# Nanobody substitutions against an ArnR1-like protein

The target is an ArnR1-like winged helix-turn-helix domain-containing protein from unclassified Candidatus Bathyarchaeota.

Target sequence, possibly one domain of the protein: MKETYKKSDWIRPFNVVISSDINIRILSTIDKLGKISDKELLELSRARNKGIFEYNMTQLIRLRLINSKTPYYLTKLGKEITNRLKTVLP

Starting nanobody, numbered sequentially along the chain: QVQLVESGGGLVQPGGSLRLSCVASGFISRYSVMNWFRQAPGKEREFVAGVLLVINLIYYADSVKGRFTVSRDDAKNTVYLQMNSLKPEDTGVYYCKRINLKDLTPLWGQGTQVTVSS

Here is the predicted structure of the unmutated complex.
Amino acid sequence: MKETYKKSDWIRPFNVVISSDINIRILSTIDKLGKISDKELLELSRARNKGIFEYNMTQLIRLRLINSKTPYYLTKLGKEITNRLKTVLP
Amino acid sequence: QVQLVESGGGLVQPGGSLRLSCVASGFISRYSVMNWFRQAPGKEREFVAGVLLVINLIYYADSVKGRFTVSRDDAKNTVYLQMNSLKPEDTGVYYCKRINLKDLTPLWGQGTQVTVSS
């Protein structure tokens, strides 16, 4: 399904992402490494355990920032969120 | 090492107001996110409000939007949470959390108790 994103469609997902260091780490890792398995992503996320990792993954999938099946990759919205994070860093 | 200290909690009647402060004991990079969380007894810690310092992007949980206001005083290394129209559901320990976006290290304060009851 092709979606057209409104000006405000990214704001809520962005706020959810920046409230969680685990979510930031998951998105940044997928952006840097490309398609990635859930085992590799769990390790790189530094989540304290698998339950926390899966909770955050579910949140990111529900927000449509990443695809729902391995190997994981960023959706169009996920790439926009990640790019916006990069613009606030030197 | 930087420490975060919350203050300003207390006992207040429904409809009342409180102003919380989160003071950092050292340098906080402008590339940090400063968040407020709260935890009621027997419940999980939940997000309340936050600010991304470098662009002053302020954001709120739906349950507090319109009642709570985040502000900051960079000269004092302080972030504030102004809480108006308080409800019993706002009762809990309020925590300040910083995420440094450059290395993604989190930092938590010890919390300040807010109790809203008649």

All structures and binding effects here are computed rather than measured, so experiments might show something different.

## Trial 1

What does L57I do in CDR2, where the binder's Leu57 rests against the target's Phe14?

It is predicted to destabilize the complex greatly, so the starting design remains the current lead. No reliable binding arrangement emerges. Isoleucine branches closer to the backbone than leucine, which may fit poorly here.

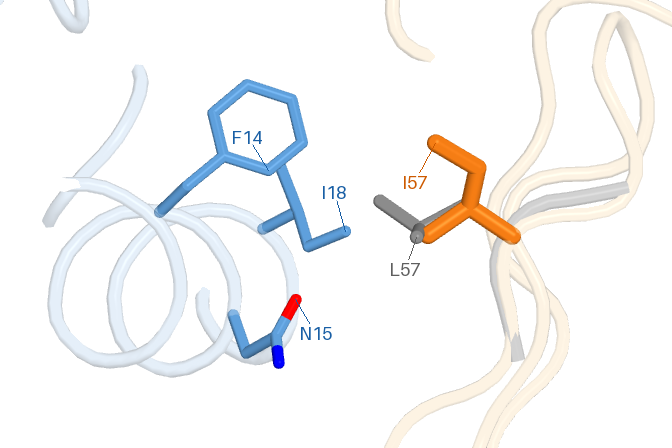
L57I overlaid on the earlier pose near Phe14, Asn15 and Ile18, with the old side chain gray, the new one orange and target residues blue. Dashes in these pictures mark polar contacts in a single prediction; some don't hold up in repeat predictions, and the text doesn't count them.

## Trial 2

How do L57Y, N100R and K102T fare together? The binder's Leu57 touches the target's Phe14, while in CDR3 Asn100 has no steady partner and Lys102 grazes the target's Leu89 and Pro90.

The combination is computed to be unfavorable and is dropped. Its placement is uncertain, and no single substitution can be blamed.

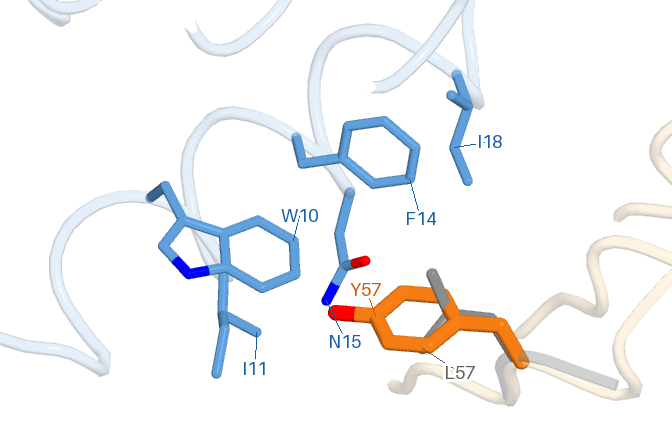
L57Y overlaid on the earlier pose near target Phe14, Asn15 and Ile18.

## Trial 3

What follows from V33F, K102L and L104Q? The binder's Val33 meets the target's Ile18, and Lys102 brushes Leu89 and Pro90. Leu104 lies against the target's Ile24 and Arg25, with a backbone hydrogen bond to the latter.

A large predicted loss rules them out, with no dependable pose. Crowding at position 33 or polarity at 104 could contribute.

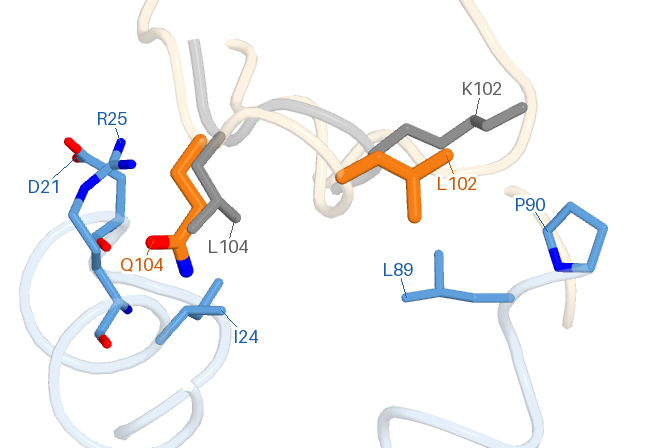
L104Q and K102L overlaid on the earlier pose near target Ile24, Arg25, Leu89 and Pro90.

## Trial 4

The binder's Lys97, in CDR3, forms a salt bridge with the target's Asp21. What does K97T change?

The variant is predicted to bind far worse and is discarded. It cannot be placed reliably, plausibly because short, neutral threonine cannot replace the charge pairing.

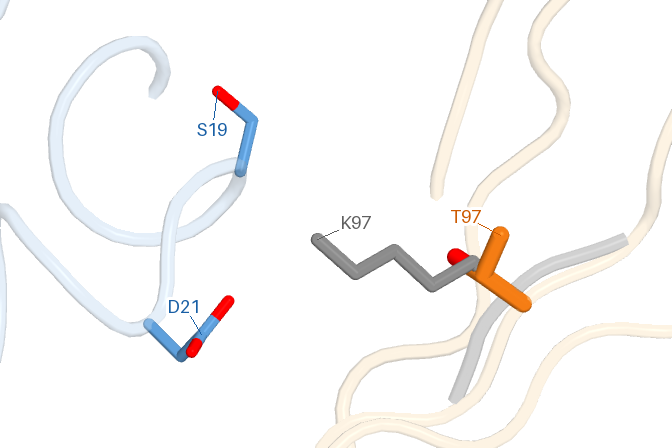
K97T overlaid on the earlier pose near target Ser19 and Asp21.

## Trial 5

What does N100R do alone, given that the binder's Asn100 makes no consistent target contact?

It is expected to reduce affinity and is not kept. The pose becomes uncertain, which the contacts do not explain. This substitution may account for the loss in trial 2.

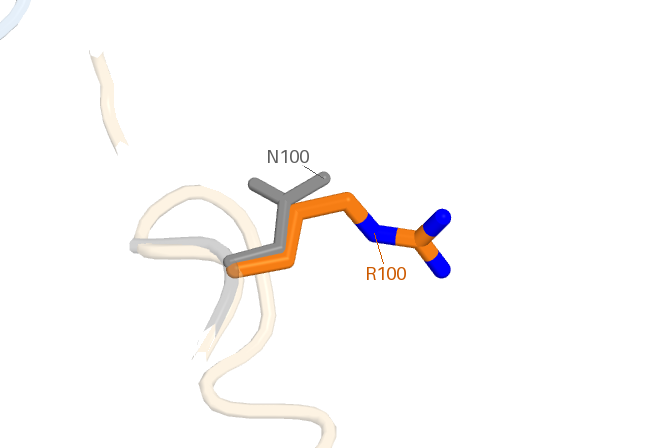
N100R overlaid on the earlier pose, with no target residue close enough to draw.

## Trial 6

What happens with Y59F, K102T and P106T? The binder's Tyr59 contacts the target's Asn15 and Ile18, Lys102 skims Leu89 and Pro90, and Pro106 sits against Asp21.

A large predicted gain makes this the current lead, with all three carried forward. Phe59 and Thr106 keep their predecessors' partners, Thr102 settles against the target's Pro90, and the binder's Ile99 adds contact with Ser19. Closer packing may help, but the credit cannot be divided.

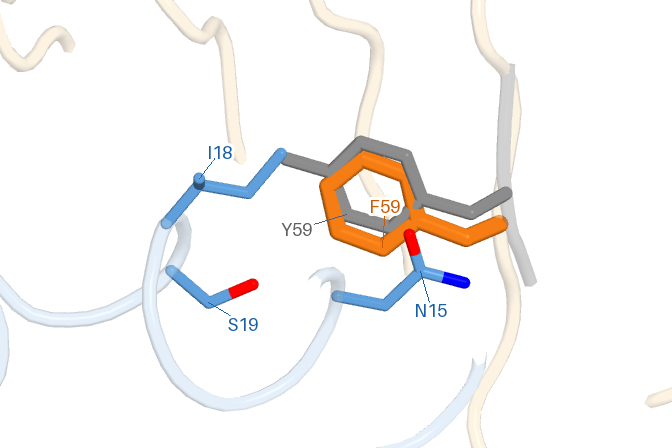
Y59F near target Asn15, Ile18 and Ser19.

## Trial 7

How does F59L affect the CDR2 position that touches the target's Asn15 and Ile18?

It is computed to be unfavorable, so Phe59 stays. Leu59 keeps Asn15 but trades Ile18 for the target's Ile11. The binder's Leu57 also reaches Ile11, and Lys97 gains a hydrogen bond to the target's Ser19 backbone. These additions apparently cannot replace an aromatic ring against Ile18.

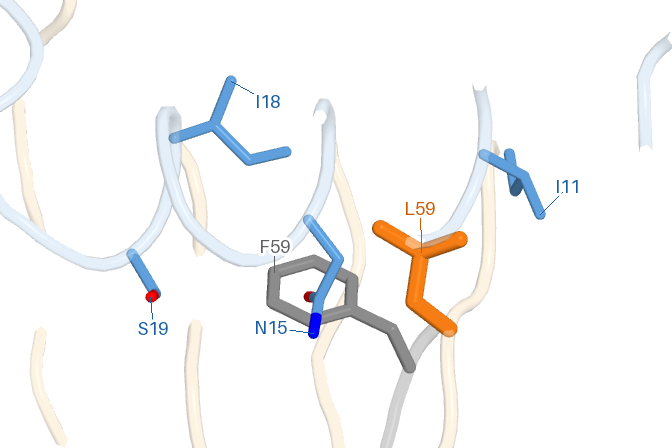
F59L near target Ile11, Asn15 and Ile18.

## Trial 8

What do Y31V, L52Y and F59M do together? The binder's Tyr31, in CDR1, covers the target's Val88, Leu89 and Pro90. Leu52 touches the target's Phe14, Ile18 and Val88, and Phe59 meets Asn15 and Ile18.

They are predicted to destabilize the complex severely and are dropped. The binder sits differently: Val31 only grazes the target's Trp10, and Met59 its Leu89. Tyr52 contacts the target's Phe14, Asn15 and Ile18, hydrogen bonding to Asn15. Losing two aromatic contacts may allow this shift.

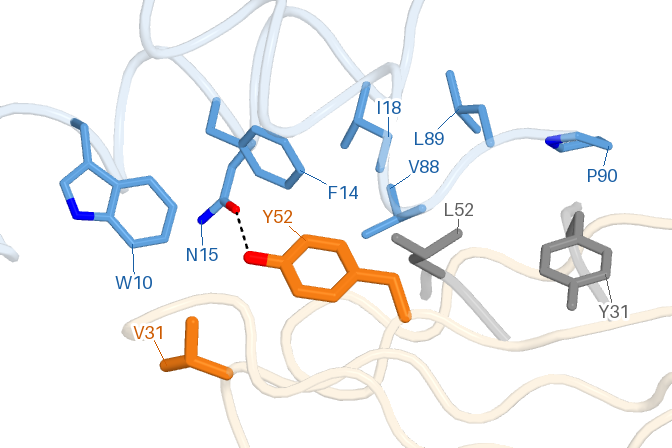
L52Y and Y31V with target Trp10, Phe14, Asn15, Ile18 and Val88 to Pro90.

## Trial 9

How does the complex respond to Y31I, N35P and L104P? The binder's Tyr31 contacts the target's Val88 to Pro90, Asn35 touches Ser19, and Leu104 meets Ile24 and Arg25, with a backbone hydrogen bond to Arg25.

The set is expected to reduce affinity sharply and is discarded. No credible pose remains. Proline restricts the backbone and lacks an amide hydrogen, so either proline could be disruptive, as could losing the tyrosine.

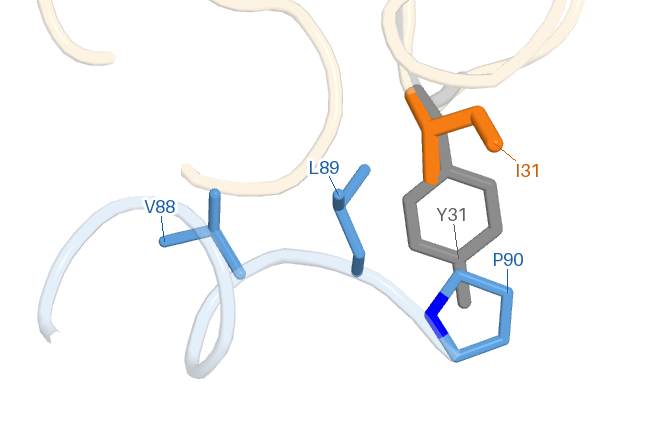
Y31I overlaid on the earlier pose near target Val88, Leu89 and Pro90.

## Trial 10

The binder's Ile99, in CDR3, nestles against the target's Ser19, Ser20 and Asp21. What does I99F bring?

It brings a large predicted loss, and Ile99 stays. The placement is unreliable, perhaps because the ring is too bulky for this spot.

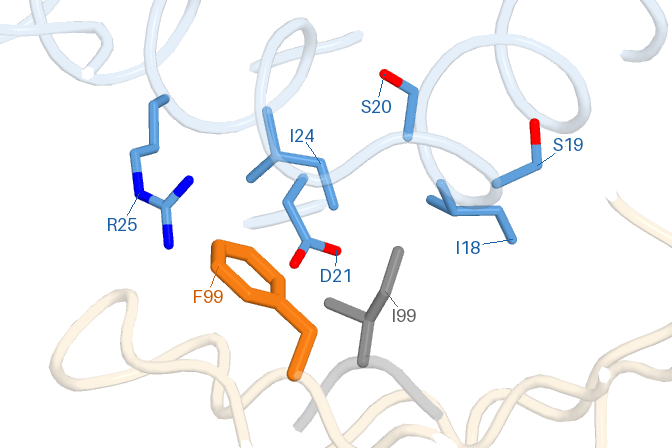
I99F near target Ser19, Ser20 and Asp21.

## Trial 11

What about I99V, which shortens that same side chain beside the target's Ser19 to Asp21?

This variant is also predicted to bind far worse and is set aside, with no trustworthy pose. Since both larger and smaller residues lose, the site probably needs a close match in shape.

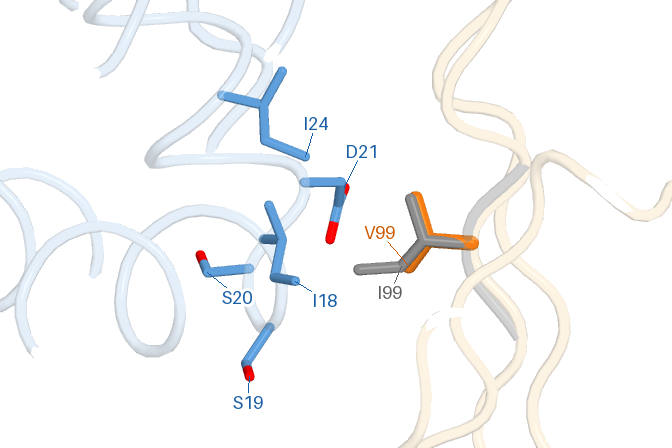
I99V overlaid on the earlier pose near target Ser19, Ser20 and Asp21.

## Trial 12

What does L57Y do alone in the current lead, where the binder's Leu57 touches the target's Phe14?

It is predicted to stabilize the complex, and the variant becomes the current lead. Tyr57 spans the target's Phe14, Asn15 and Ile18 and hydrogen bonds to Asn15. The binder's Val33 and Leu52 lose Ile18, and Leu52 also loses Phe14. A broad ring with a polar tip seems to suit this partly nonpolar helix face, a benefit perhaps masked by N100R or the different background in trial 2.

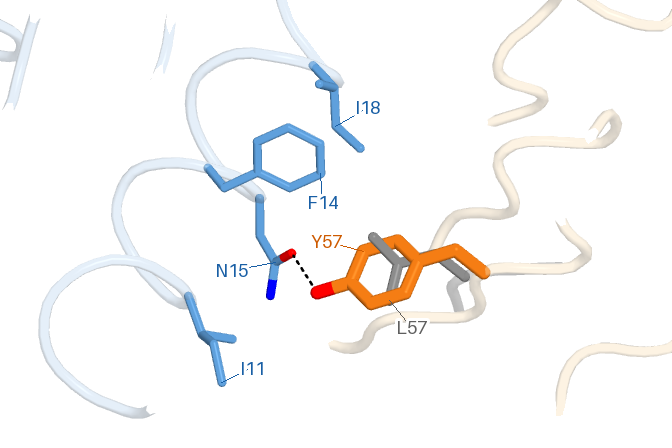
L57Y near target Phe14, Asn15 and Ile18.

## Trial 13

What results from Y31R, Y57L and F59I? The binder's Tyr31 lies against the target's Val88 to Pro90. Tyr57 and Phe59 share the target's Asn15 and Ile18, with Tyr57 also touching Phe14 and hydrogen bonding to Asn15.

The trio is computed to be highly unfavorable and is dropped. In an altered pose, Arg31 hydrogen bonds to the target's Ser19, Leu57 meets its Ile24 and Leu89, and Ile59 meets Leu89. Together, the three rings probably help orient the binder.

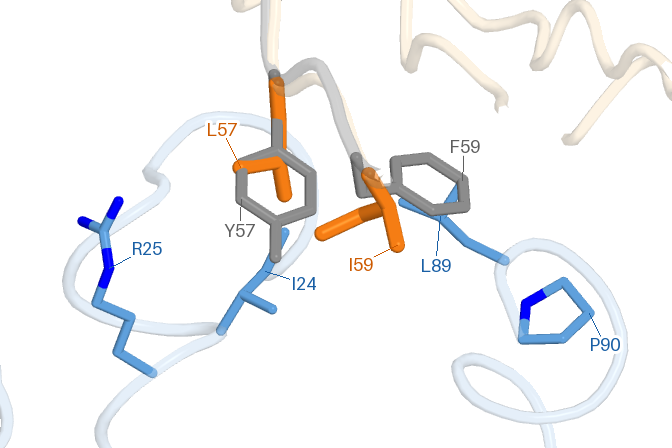
Y57L and F59I near target Ile24 and Leu89, with the old binder overlaid on the new pose.

## Trial 14

How do Y57F, I99S and L101I fare? The binder's Tyr57 touches the target's Phe14, Asn15 and Ile18, hydrogen bonding to Asn15. Ile99 contacts the target's Ser19 to Asp21, and Leu101 its Leu89.

A large predicted loss leaves the current lead in place, and the variant's position is uncertain. Phenylalanine lacks tyrosine's hydroxyl, but shrinking the sensitive Ile99 might be explanation enough.

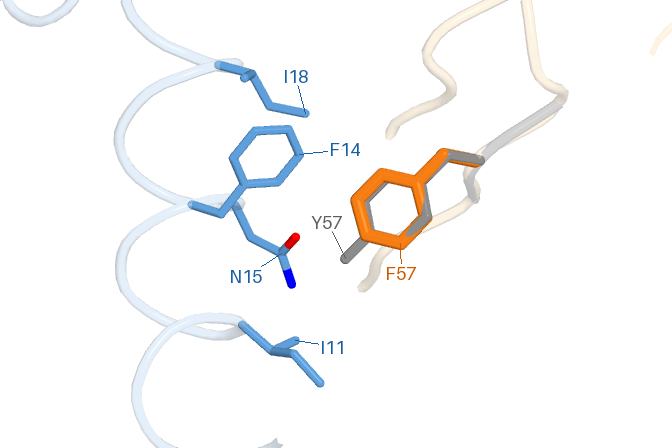
Y57F overlaid on the earlier pose near target Phe14, Asn15 and Ile18.

## Trial 15

What does N35Q do in CDR1, where the binder's Asn35 touches the target's Ser19?

It is expected to reduce affinity, so Asn35 stays. Gln35 keeps the contact and adds a hydrogen bond to Ser19, while the binder's Lys97 gains one to that residue's backbone. These contacts do not explain the loss, though the longer side chain may be cramped.

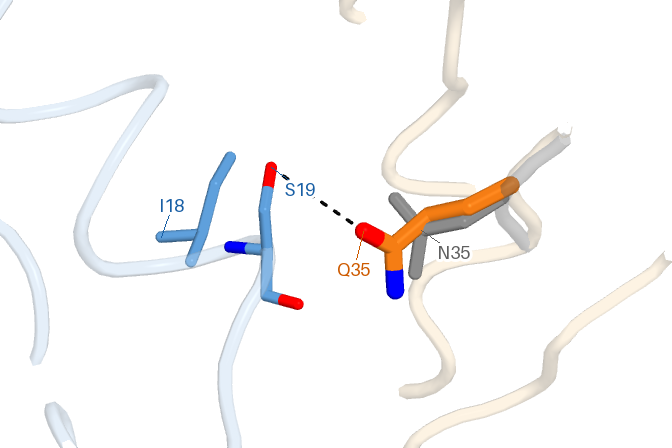
N35Q near target Ile18 and Ser19.

## Trial 16

The binder's Tyr31 spreads across the target's Val88, Leu89 and Pro90. What is the effect of Y31L?

The variant is predicted to bind much worse and is not kept. Leu31 touches only Pro90, suggesting that covering this nonpolar patch takes a broad ring.

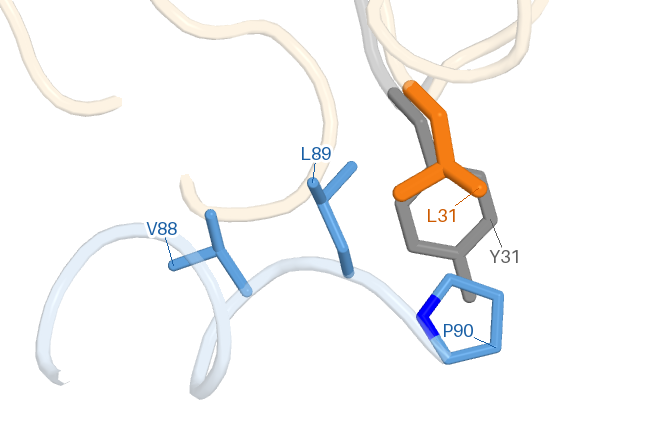
Y31L near target Val88, Leu89 and Pro90.

## Trial 17

How does Y31E fare against the same target patch, Val88 to Pro90?

It is predicted to destabilize the complex greatly, and Tyr31 stays. No convincing pose emerges. Glutamate removes the ring and brings a charge toward nonpolar side chains, both probably costly.

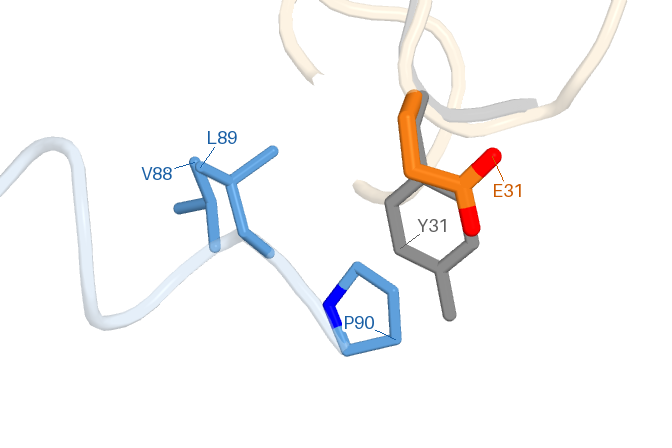
Y31E overlaid on the earlier pose near target Val88, Leu89 and Pro90.

## Trial 18

What does L104A change, where the binder's Leu104 contacts the target's Ile24 and Arg25 and makes a backbone hydrogen bond to Arg25?

The result is a predicted loss, so Leu104 stays. Ala104 retains both partners and the hydrogen bond, but presumably buries less surface.

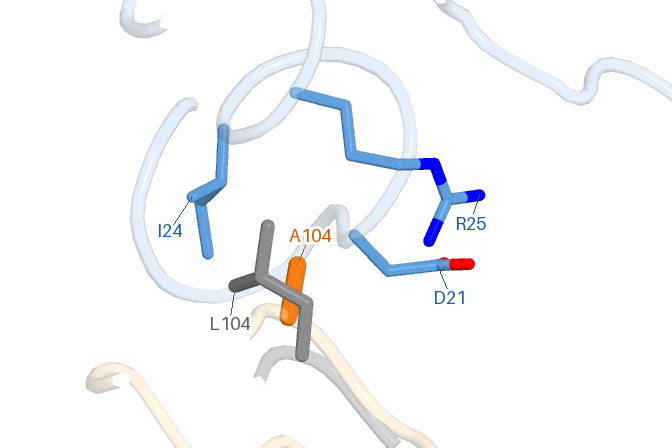
L104A near target Ile24 and Arg25.

## Trial 19

What follows from Y57E, K97I and T106Y? The binder's Tyr57 covers the target's Phe14, Asn15 and Ile18, hydrogen bonding to Asn15. Lys97 forms a salt bridge with the target's Asp21, which Thr106 also touches.

The set is computed to be strongly unfavorable and is discarded, with no reliable placement. Losing both the ring and the salt bridge is a plausible cause, though neither is isolated here.

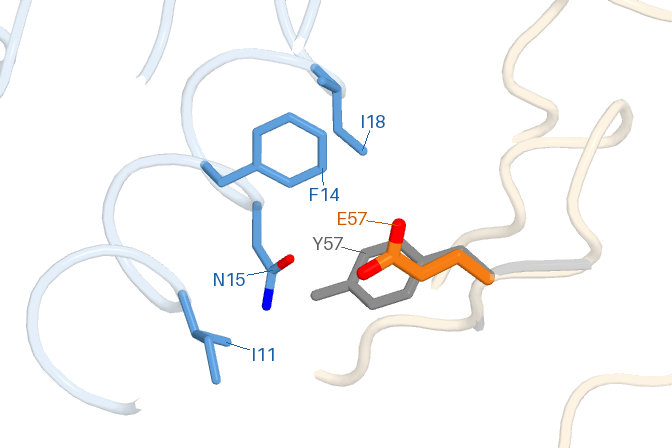
Y57E overlaid on the earlier pose near target Phe14, Asn15 and Ile18.

## What this target wants from a binder

The best design comes from trial 12 and carries L57Y, Y59F, K102T and P106T. It is predicted to bind far better than the start, with a confidently modelled interface.

Final sequence: QVQLVESGGGLVQPGGSLRLSCVASGFISRYSVMNWFRQAPGKEREFVAGVLLVINYIFYADSVKGRFTVSRDDAKNTVYLQMNSLKPEDTGVYYCKRINLTDLTTLWGQGTQVTVSS

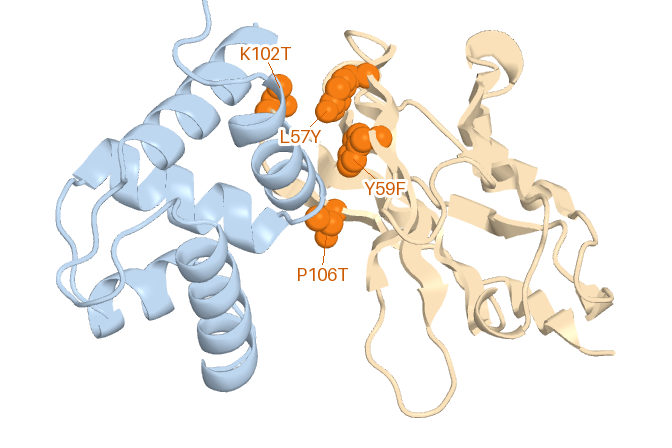
The final complex, with the target pale blue, the binder pale orange and side chains that differ from the start as orange spheres.

The predictions favor aromatic rings on two target patches: the binder's Tyr31 over Val88 to Pro90, and its Tyr57 and Phe59 along the helix bearing Phe14, Asn15 and Ile18. Tyr57 also supplies a hydrogen bond to Asn15.

In CDR3, they favor positively charged Lys97 opposite the target's Asp21, closely fitted Ile99 against Ser19 to Asp21, and nonpolar Leu104 against Ile24 and Arg25. The binder's Thr102 and Thr106 are supported only as a group with Phe59. A salt bridge from the binder's Asp62 to the target's Arg12 appears in the final model but is untested.

The predictions argue against replacing the rings with aliphatic or charged side chains, removing the charge at binder position 97, resizing 99, shrinking 104, lengthening 35 or putting arginine at 100. Extra hydrogen bonds alone do not ensure a predicted gain.